Researcher: How does a small protein grip a surface that mixes charged arginines with greasy side chains and exposed strand backbone? The target is bacterial small ribosomal subunit protein uS5, and the binder has 70 residues.

Target: MPLAEEKMFDERVVYVNRVARVVKGGRRFRFQALVVLGDHKGKVGVGVSKGADVAAAVTKATSVAKKHLVKLPLYKGTLTHDVEGKVGGARILILPASPGTGLIAGGVVRTVLEVSGIENALSKSLGSSNRINTAYATLAALSSMKASHEWTTSTRSSSANKKPKEKEAD

Starting binder: EFEMDIDFENPTEEGFKQFEEEYKKLQKAIKKYEKKGNTEIAQQLKRFLKQAEEDMKEFKERAEEQKKKQ

Backbone model:
């Protein structure tokens, strides 16, 4: 019953490239694809692959992403605490944000956050804008996130004993 | 193994067929991503379509030069 186990992933192609290289006696052409996918419920993955055409590269990159999913311990639509990731020259910092802030993130970082189910976050790119390295740095940052019970207070909470709550009712 | 190797020094009909196949696959991909609303990827693919056209033109010119040197 394979369909009962199928996960509903939001699969996004975020970068493609056509590469031509000089090789012995000629030129070699290939396509590279970067795919980001997630379930909007805390699972997210990134994959890169190459192929003779775009479709092949995308299919393989998607398979790679599905094999390397990360489960995020989200808290009320945002991160539990500040995280940072670094891959190659790309360095990405991501901060929790209050409801209503939205995703203040550009390009590939925004896409990774969107498919992961994060609704509010601030991000800053502190290095290379290489899209592949940026995607992996973002995933690395998110992978380092610890669950809420491992932290006292990281974002919107004002004290360790205070719970999020509705309007003052008593 | 997931590459398209083209000999520009000794152009052949197989080389032309490979470019034509790439061109058709790129056109199909462009339509796919436009239908999905992914304009950014569709635009990247259109740029690659133009690159493939330019590569094919260069390939054709080298084939013509080779014939003239006979």
């Amino acid at each position: 019953m394979p369909l009962a186990e199928e996960k509903m992933f939001d699969e996004r192609v975020v970068y493609v490239n056509r590469v031509a290289r000089v090789v012995k006696g000629g030129r070699r052409f290939r396509f590279q694809a970067l795919v980001v996918l997630g379930d909007h419920k805390g699972k997210v993955g990134v994959g890169v692959s190459k192929g003779a055409d775009v479709a092949a590269a995308v299919t393989k990159a998607t398979s790679v992403a599905k094999k390397h999913l990360v489960k995020l311990p989200l808290y009320k639509g945002t991160l539990t605490h500040d995280v940072e990731g670094k891959v190659g020259g790309a360095r990405i910092l991501i901060l929790p944000a209050s409801p209503g802030t939205g995703l203040i993130a550009g390009g590939v970082v925004r896409t990774v956050l969107e498919v992961s189910g994060i609704e509010n976050a601030l991000s800053k790119s502190l290095g290379s804008s290489n899209r592949i390295n940026t995607a992996y740095a973002t995933l690395a940052a998110l992978s380092s996130m610890k669950a809420s019970h491992e932290w006292t207070t990281s974002t919107r909470s004002s004290s360790a004993n205070k719970k999020p709550k509705e309007k003052e009712a008593d | 193994e997931f590459e398209m190797d083209i000999d520009f020094e000794n152009p052949t009909e197989e080389g032309f067929k490979q470019f034509e196949e790439e061109y058709k696959k790129l056109q199909k991909a462009i339509k796919k991503y436009e239908k999905k609303g992914n304009t950014e990827i569709a635009q990247q693919l259109k740029r690659f379509l133009k690159q493939a056209e330019e590569d094919m033109k260069e390939f054709k010119e080298r084939a013509e030069e080779q014939k003239k040197k006979q």

Modeller: It must reconcile charge pairing, nonpolar packing and hydrogen bonding. All structures and binding effects here are computed, not measured. Each variant's mutations are made in the parent sequence, the best binder so far.

Researcher: Binder Phe19 rests on target Phe29, Phe48 lies against target Val16, Asn17, Arg18 and Phe31, and Ala52 grazes that arginine. Does p.Phe19Ile+p.Phe48Tyr+p.Ala52Gln bind more tightly or more loosely?

Modeller: Far more loosely, by prediction. Tyr48 and Gln52 add hydrogen bonds, but Ile19 loses target Phe29 and Tyr48 loses target Phe31. The lost aromatic packing may outweigh the gains.

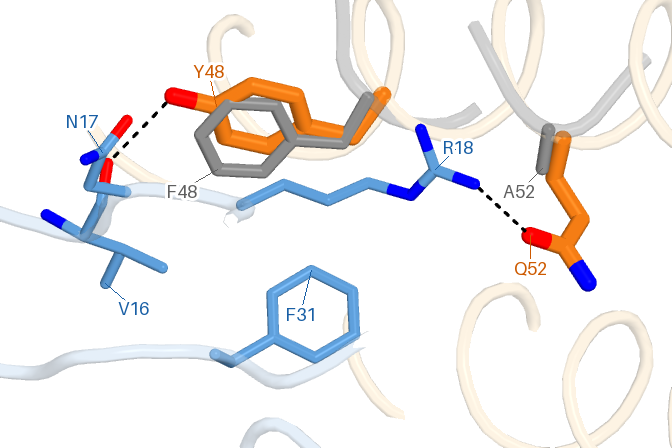
p.Phe48Tyr+p.Ala52Gln beside target Val16, Asn17, Arg18 and Phe31, with old side chains gray, new ones orange and target residues blue. In every panel, a dashed line is a polar contact in that particular model; the description keeps to bonds found in a majority of the models.

Researcher: Glu3 and Glu58 form salt bridges with target Arg30 and Arg27 respectively, while Glu9 brushes target Gly25. Is binding lost with p.Glu3Asn+p.Glu9Asp+p.Glu58Lys?

Modeller: Yes, predicted binding declines sharply, with no reliable placement. Removing two acids and adding a lysine probably suits these arginines poorly.

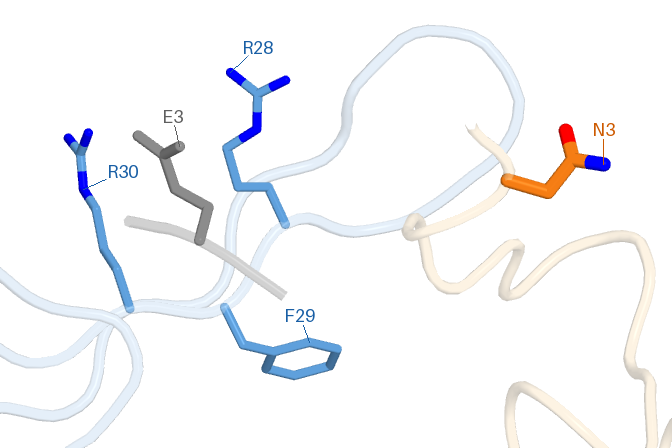
p.Glu3Asn, overlaid on the parent's pose, near target Arg28, Phe29 and Arg30.

Researcher: Ile6 pairs backbones with target Arg27 and touches target Phe29, Ile41 covers target Val13 through Val16, and Phe48 adjoins target Arg18 and Phe31. Good or bad: p.Ile6Val+p.Ile41Val+p.Phe48His?

Modeller: Good, in the prediction, and this becomes the parent sequence. Val6 keeps both contacts, Val41 gives up target Tyr15 to binder Gln44, and His48 leaves target Phe31 but hydrogen-bonds to target Val16's backbone. Binder Ala29 and Leu45 gain packing on target Val54 and Val16 respectively. Smaller side chains may seat the helices better. Tyr48 made that hydrogen bond too, so it alone is no explanation.

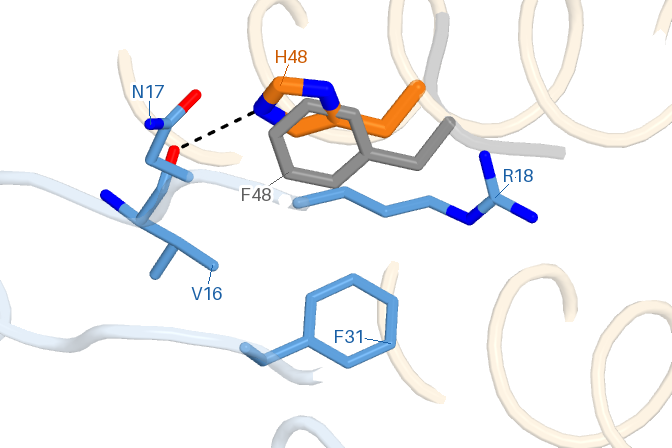
p.Phe48His beside target Val16, Asn17, Arg18 and Phe31.

Researcher: Asp5, Glu22 and Glu40 form salt bridges with target Arg28, Arg18 and Arg131 respectively. Is p.Asp5Glu+p.Glu22Gln+p.Glu40Asp favourable?

Modeller: It is predicted to be neutral, so the parent sequence stays. Both swapped acids keep their bridges, while Gln22 hydrogen-bonds to target Arg18 and touches target Phe31. Preserving those polar partnerships seems sufficient.

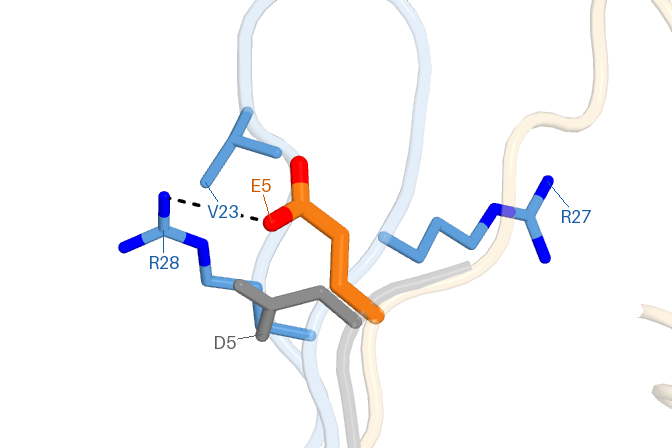
p.Asp5Glu near target Val23, Arg27 and Arg28.

Researcher: Tyr33 rests on target Val13. In which direction does p.Glu22Leu+p.Tyr33Gln+p.Glu40Asp, which also changes the partners of target Arg18 and Arg131, push binding?

Modeller: Steeply downward in the model, leaving the pose uncertain. Asp40 was tolerated before, so suspicion falls on Leu22, which cannot hydrogen-bond to arginine, and the lost ring at 33.

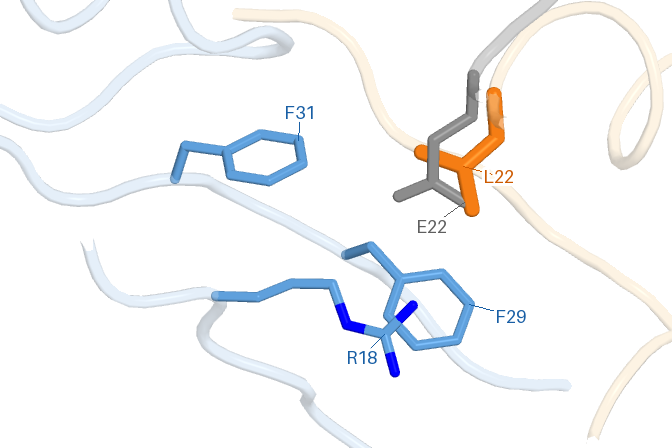
p.Glu22Leu near target Arg18, Phe29 and Phe31.

Researcher: Leu26 touches target Phe31. Is binding tighter or looser with p.Glu22Phe+p.Leu26Phe+p.Tyr33Val, again changing the partners of target Arg18 and Val13?

Modeller: Much looser, the prediction says, with no dependable pose. Two new rings may crowd the interface while a salt bridge disappears.

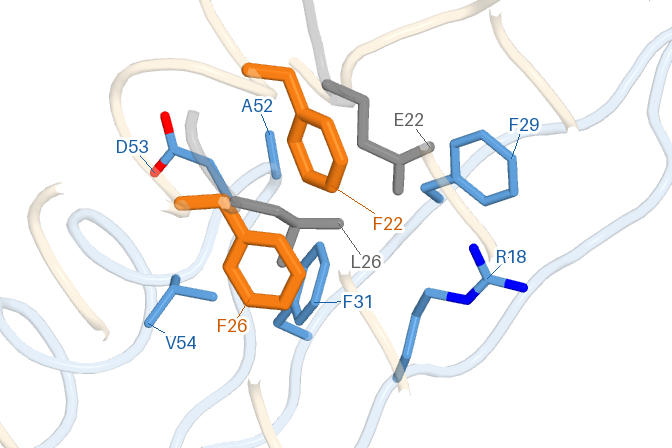
p.Glu22Phe+p.Leu26Phe near target Arg18, Phe29 and Phe31.

Researcher: Val6 pairs with target Arg27, Lys25 bridges to target Asp53, and Tyr33 meets target Val13. Is binding lost with p.Val6Ile+p.Lys25Glu+p.Tyr33Pro?

Modeller: Yes, computed binding collapses and no clear pose emerges. The starting binder accommodated Ile6, so likelier causes are Glu25 repelling the aspartate and proline disrupting the first helix.

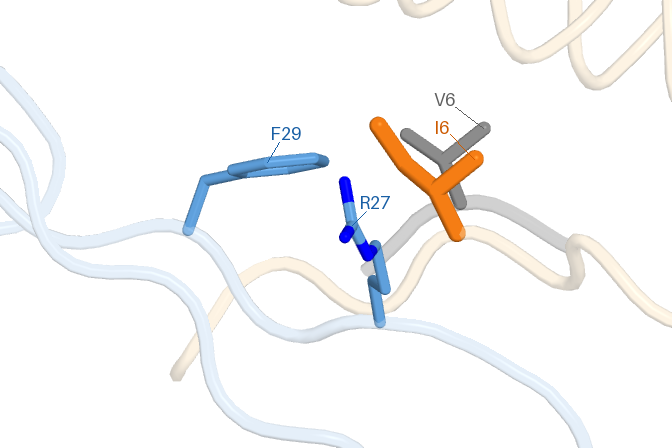
p.Val6Ile beside target Arg27 and Phe29.

Researcher: Phe2 skims target Ala52, Phe19 meets target Phe29, and Glu58 bridges to target Arg27. Good or bad: p.Phe2Leu+p.Phe19Tyr+p.Glu58Gly?

Modeller: Very bad, as modelled, without a trustworthy pose. Glycine removes a salt bridge and may loosen the second helix, though the other mutations could contribute.

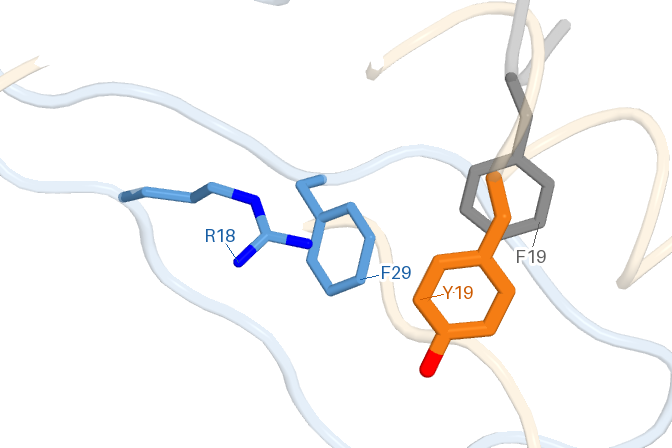
p.Phe19Tyr near target Arg18 and Phe29.

Researcher: Asp5 bridges to target Arg28, Tyr33 touches target Val13, and Asp55 meets target Arg18 and Phe29. Is p.Asp5Pro+p.Tyr33Phe+p.Asp55Pro favourable?

Modeller: No, it is predicted to be highly unfavourable, with placement unresolved. Prolines remove two acids and probably distort a strand and a helix, masking any effect of Phe33.

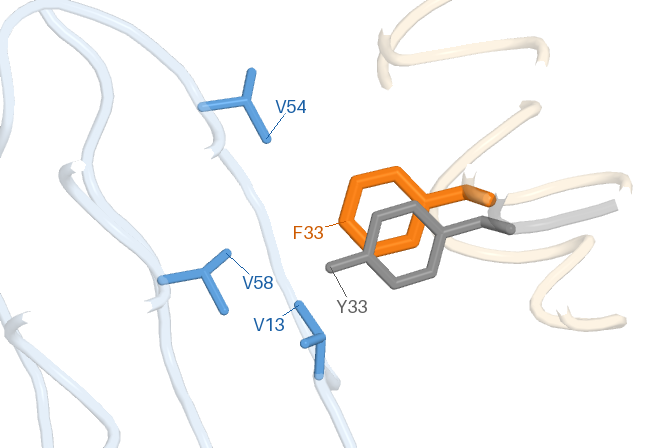
p.Tyr33Phe near target Val13, Val54 and Val58.

Researcher: Asp7 touches target Gly25, Gln44 contacts target Tyr15 and hydrogen-bonds to target Val16's backbone, and Ala52 grazes target Arg18. Which way does p.Asp7Ile+p.Gln44Met+p.Ala52Asn push binding?

Modeller: Far downward, computationally, with no settled pose. Methionine cannot replace glutamine's hydrogen bond, which is one plausible cause.

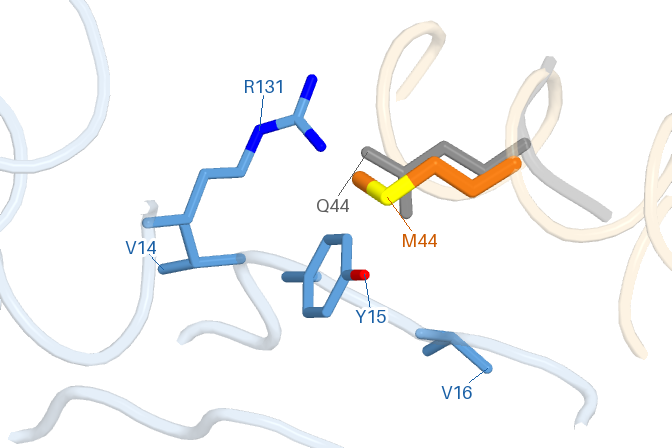
p.Gln44Met, overlaid on the parent's pose, near target Val14, Tyr15, Val16 and Arg131.

Researcher: Asp5 bridges to target Arg28, Phe8 lies on target Arg27 and Phe29, and Leu26 meets target Phe31. Tighter or looser with p.Asp5Leu+p.Phe8Met+p.Leu26Phe?

Modeller: Much looser, by prediction. Leu5 trades its bridge for packing, and Met8 loses target Phe29. Phe26 adds contact with target Arg18 and binder Glu3 gains salt bridges, apparently without compensating.

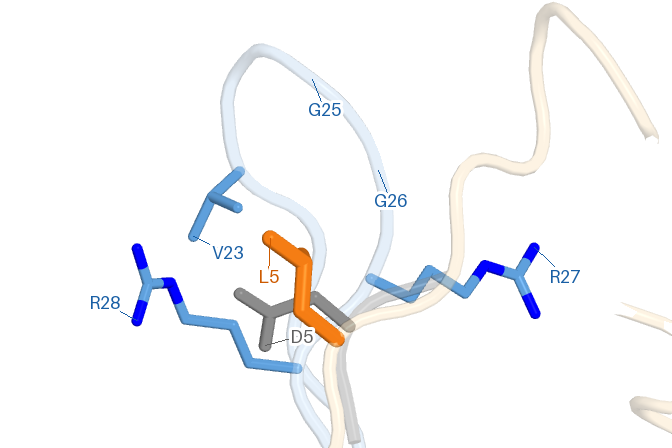
p.Asp5Leu near target Gly26, Arg27 and Arg28.

Researcher: Glu3 leans on target Arg28, Val41 covers target Val13, Val14 and Val16, and Gln51 hydrogen-bonds to target Arg18. Is binding lost with p.Glu3Leu+p.Val41Ala+p.Gln51Asn?

Modeller: Yes, expected binding falls steeply, and the pose is unreliable. Alanine may be too small to cover the valines, and leucine removes a charge beside arginines.

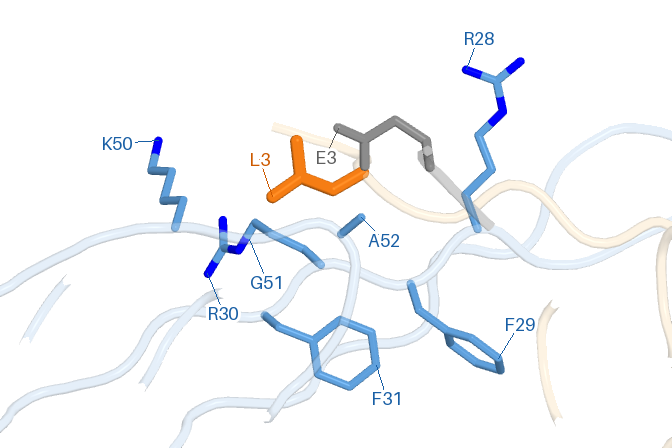
p.Glu3Leu near target Arg28, Phe29 and Arg30.

Researcher: Good or bad: p.Glu3Ala+p.Phe19Met+p.Glu22Met, replacing the partners of target Arg28, Phe29 and Arg18 respectively?

Modeller: Bad in the prediction, though less drastically. Ala3 still touches target Arg28, but Met19 scarcely reaches target Phe29. Met22 packs against target Arg18, Phe29 and Phe31, perhaps only partly offsetting its lost salt bridge.

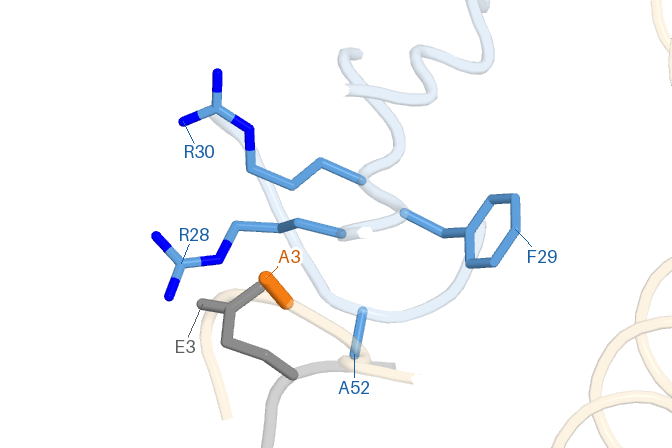
p.Glu3Ala near target Arg28, Phe29 and Arg30.

Researcher: Asp7 touches target Gly25, Val41 covers the target's valines, and Arg62 sits near like-charged target Arg27. Is p.Asp7His+p.Val41Pro+p.Arg62Gln favourable?

Modeller: No, modelled binding is far weaker, with no convincing pose. Helix distortion by proline may overwhelm any relief of repulsion.

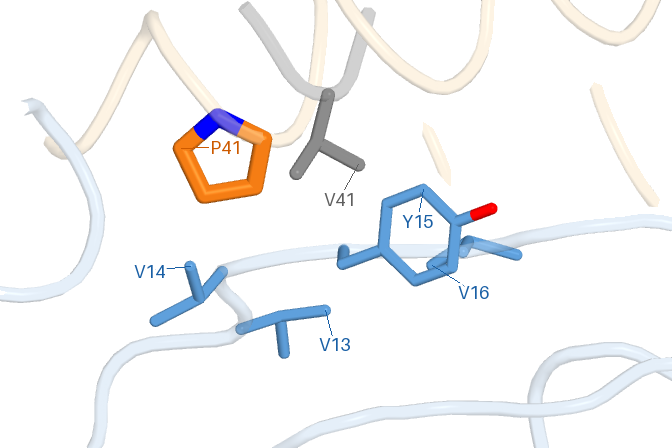
p.Val41Pro beside target Val13, Val14, Tyr15 and Val16.

Researcher: Lys28 and Glu54 make no lasting target contact, while Gln51 hydrogen-bonds to target Arg18. Which way does p.Lys28Met+p.Gln51Glu+p.Glu54Asp push binding?

Modeller: Upward, by prediction, making this the parent sequence. Met28 and Asp54 still lack steady contacts and Glu51 only grazes target Arg18, so their contacts don't explain it. Binder Glu3 gains bridges to target Arg28 and Arg30, and the more negative overall charge may help.

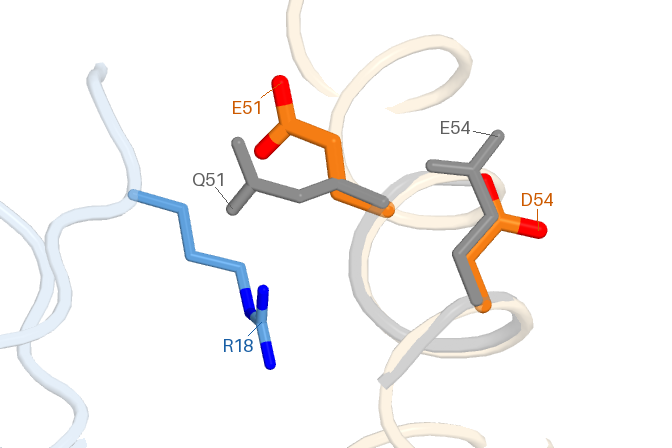
p.Gln51Glu+p.Glu54Asp near target Arg18.

Researcher: Val6 and Phe19 both touch target Phe29, and Glu40 bridges to target Arg131. Tighter or looser with p.Val6Asp+p.Phe19Ile+p.Glu40Gln?

Modeller: Far looser, as computed, with the pose in doubt. Aspartate suits both strand pairing and an aromatic neighbour poorly, so added acid probably helps only in suitable places.

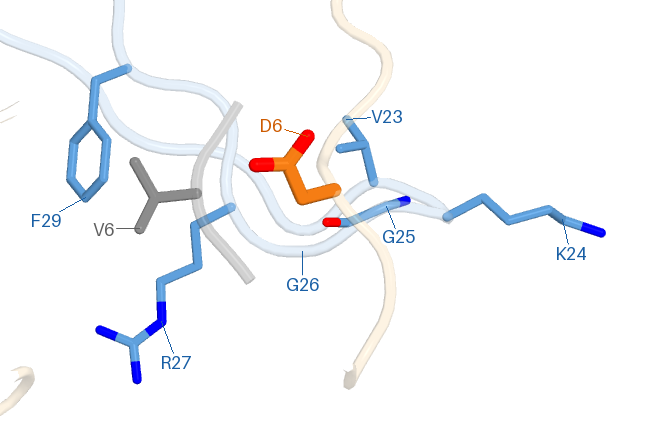
p.Val6Asp, overlaid on the parent's pose, near target Arg27 and Phe29.

Researcher: Glu3 bridges to target Arg28 and Arg30, Asp5 to target Arg28, and Glu22 to target Arg18. Is binding lost with p.Glu3Pro+p.Asp5Glu+p.Glu22Asp?

Modeller: Yes, predicted binding drops greatly. Glu5 keeps its bridge, but Pro3 forms none, Asp22 loses steady contact, and binder Phe19 leaves target Phe29. Aspartate seems too short at 22.

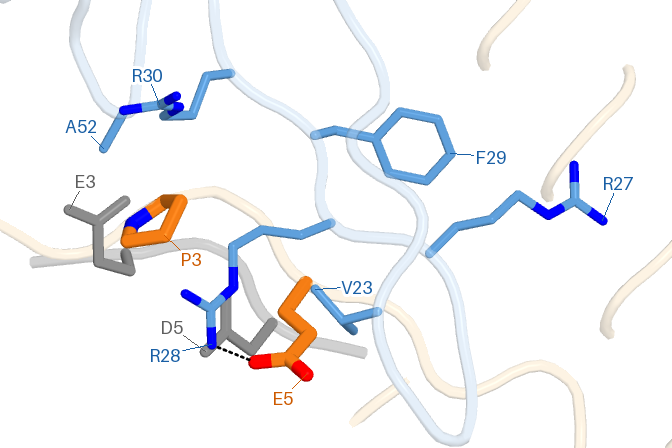
p.Glu3Pro+p.Asp5Glu near target Arg27, Arg28, Phe29 and Arg30.

Researcher: Which design is best overall?

Modeller: The one carrying p.Ile6Val+p.Lys28Met+p.Ile41Val+p.Phe48His+p.Gln51Glu+p.Glu54Asp. It is predicted to bind far better than the starting binder, with a confidently modelled interface.

Final binder: EFEMDVDFENPTEEGFKQFEEEYKKLQMAIKKYEKKGNTEVAQQLKRHLKEAEDDMKEFKERAEEQKKKQ

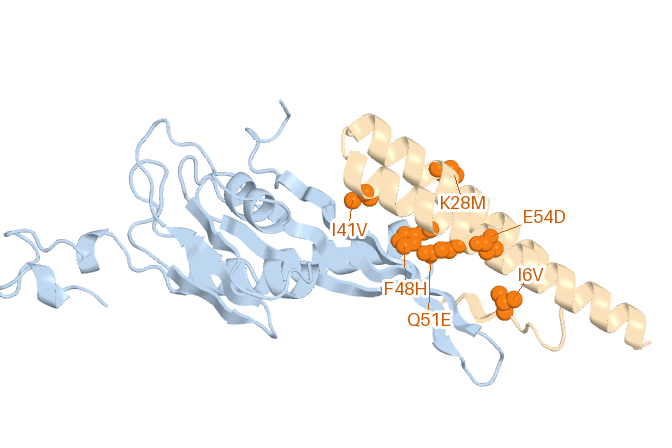
The final complex, with target pale blue, binder pale orange and side chains that differ from the start as orange spheres.

Researcher: What does this target want from a binder?

Modeller: The predictions favor a short strand, with binder Met4 and Val6 pairing backbones with target Phe29 and Arg27, and binder Phe8 and Phe19 packing against that phenylalanine. They favor acids at binder positions 3, 5, 40, 55 and 58 facing arginines, glutamate or glutamine at 22 reaching target Arg18, and binder Lys25 opposite target Asp53. Binder Leu26, Ala29, Tyr33, Val41 and Leu45 cover nonpolar patches, while Gln44 and His48 hydrogen-bond to target Val16's backbone.

They disfavor prolines in the strand or helices, reversed charges, greasy replacements for arginine partners, and losing the rings around target Phe29. Because the mutations come in groups, each single-position preference remains an inference.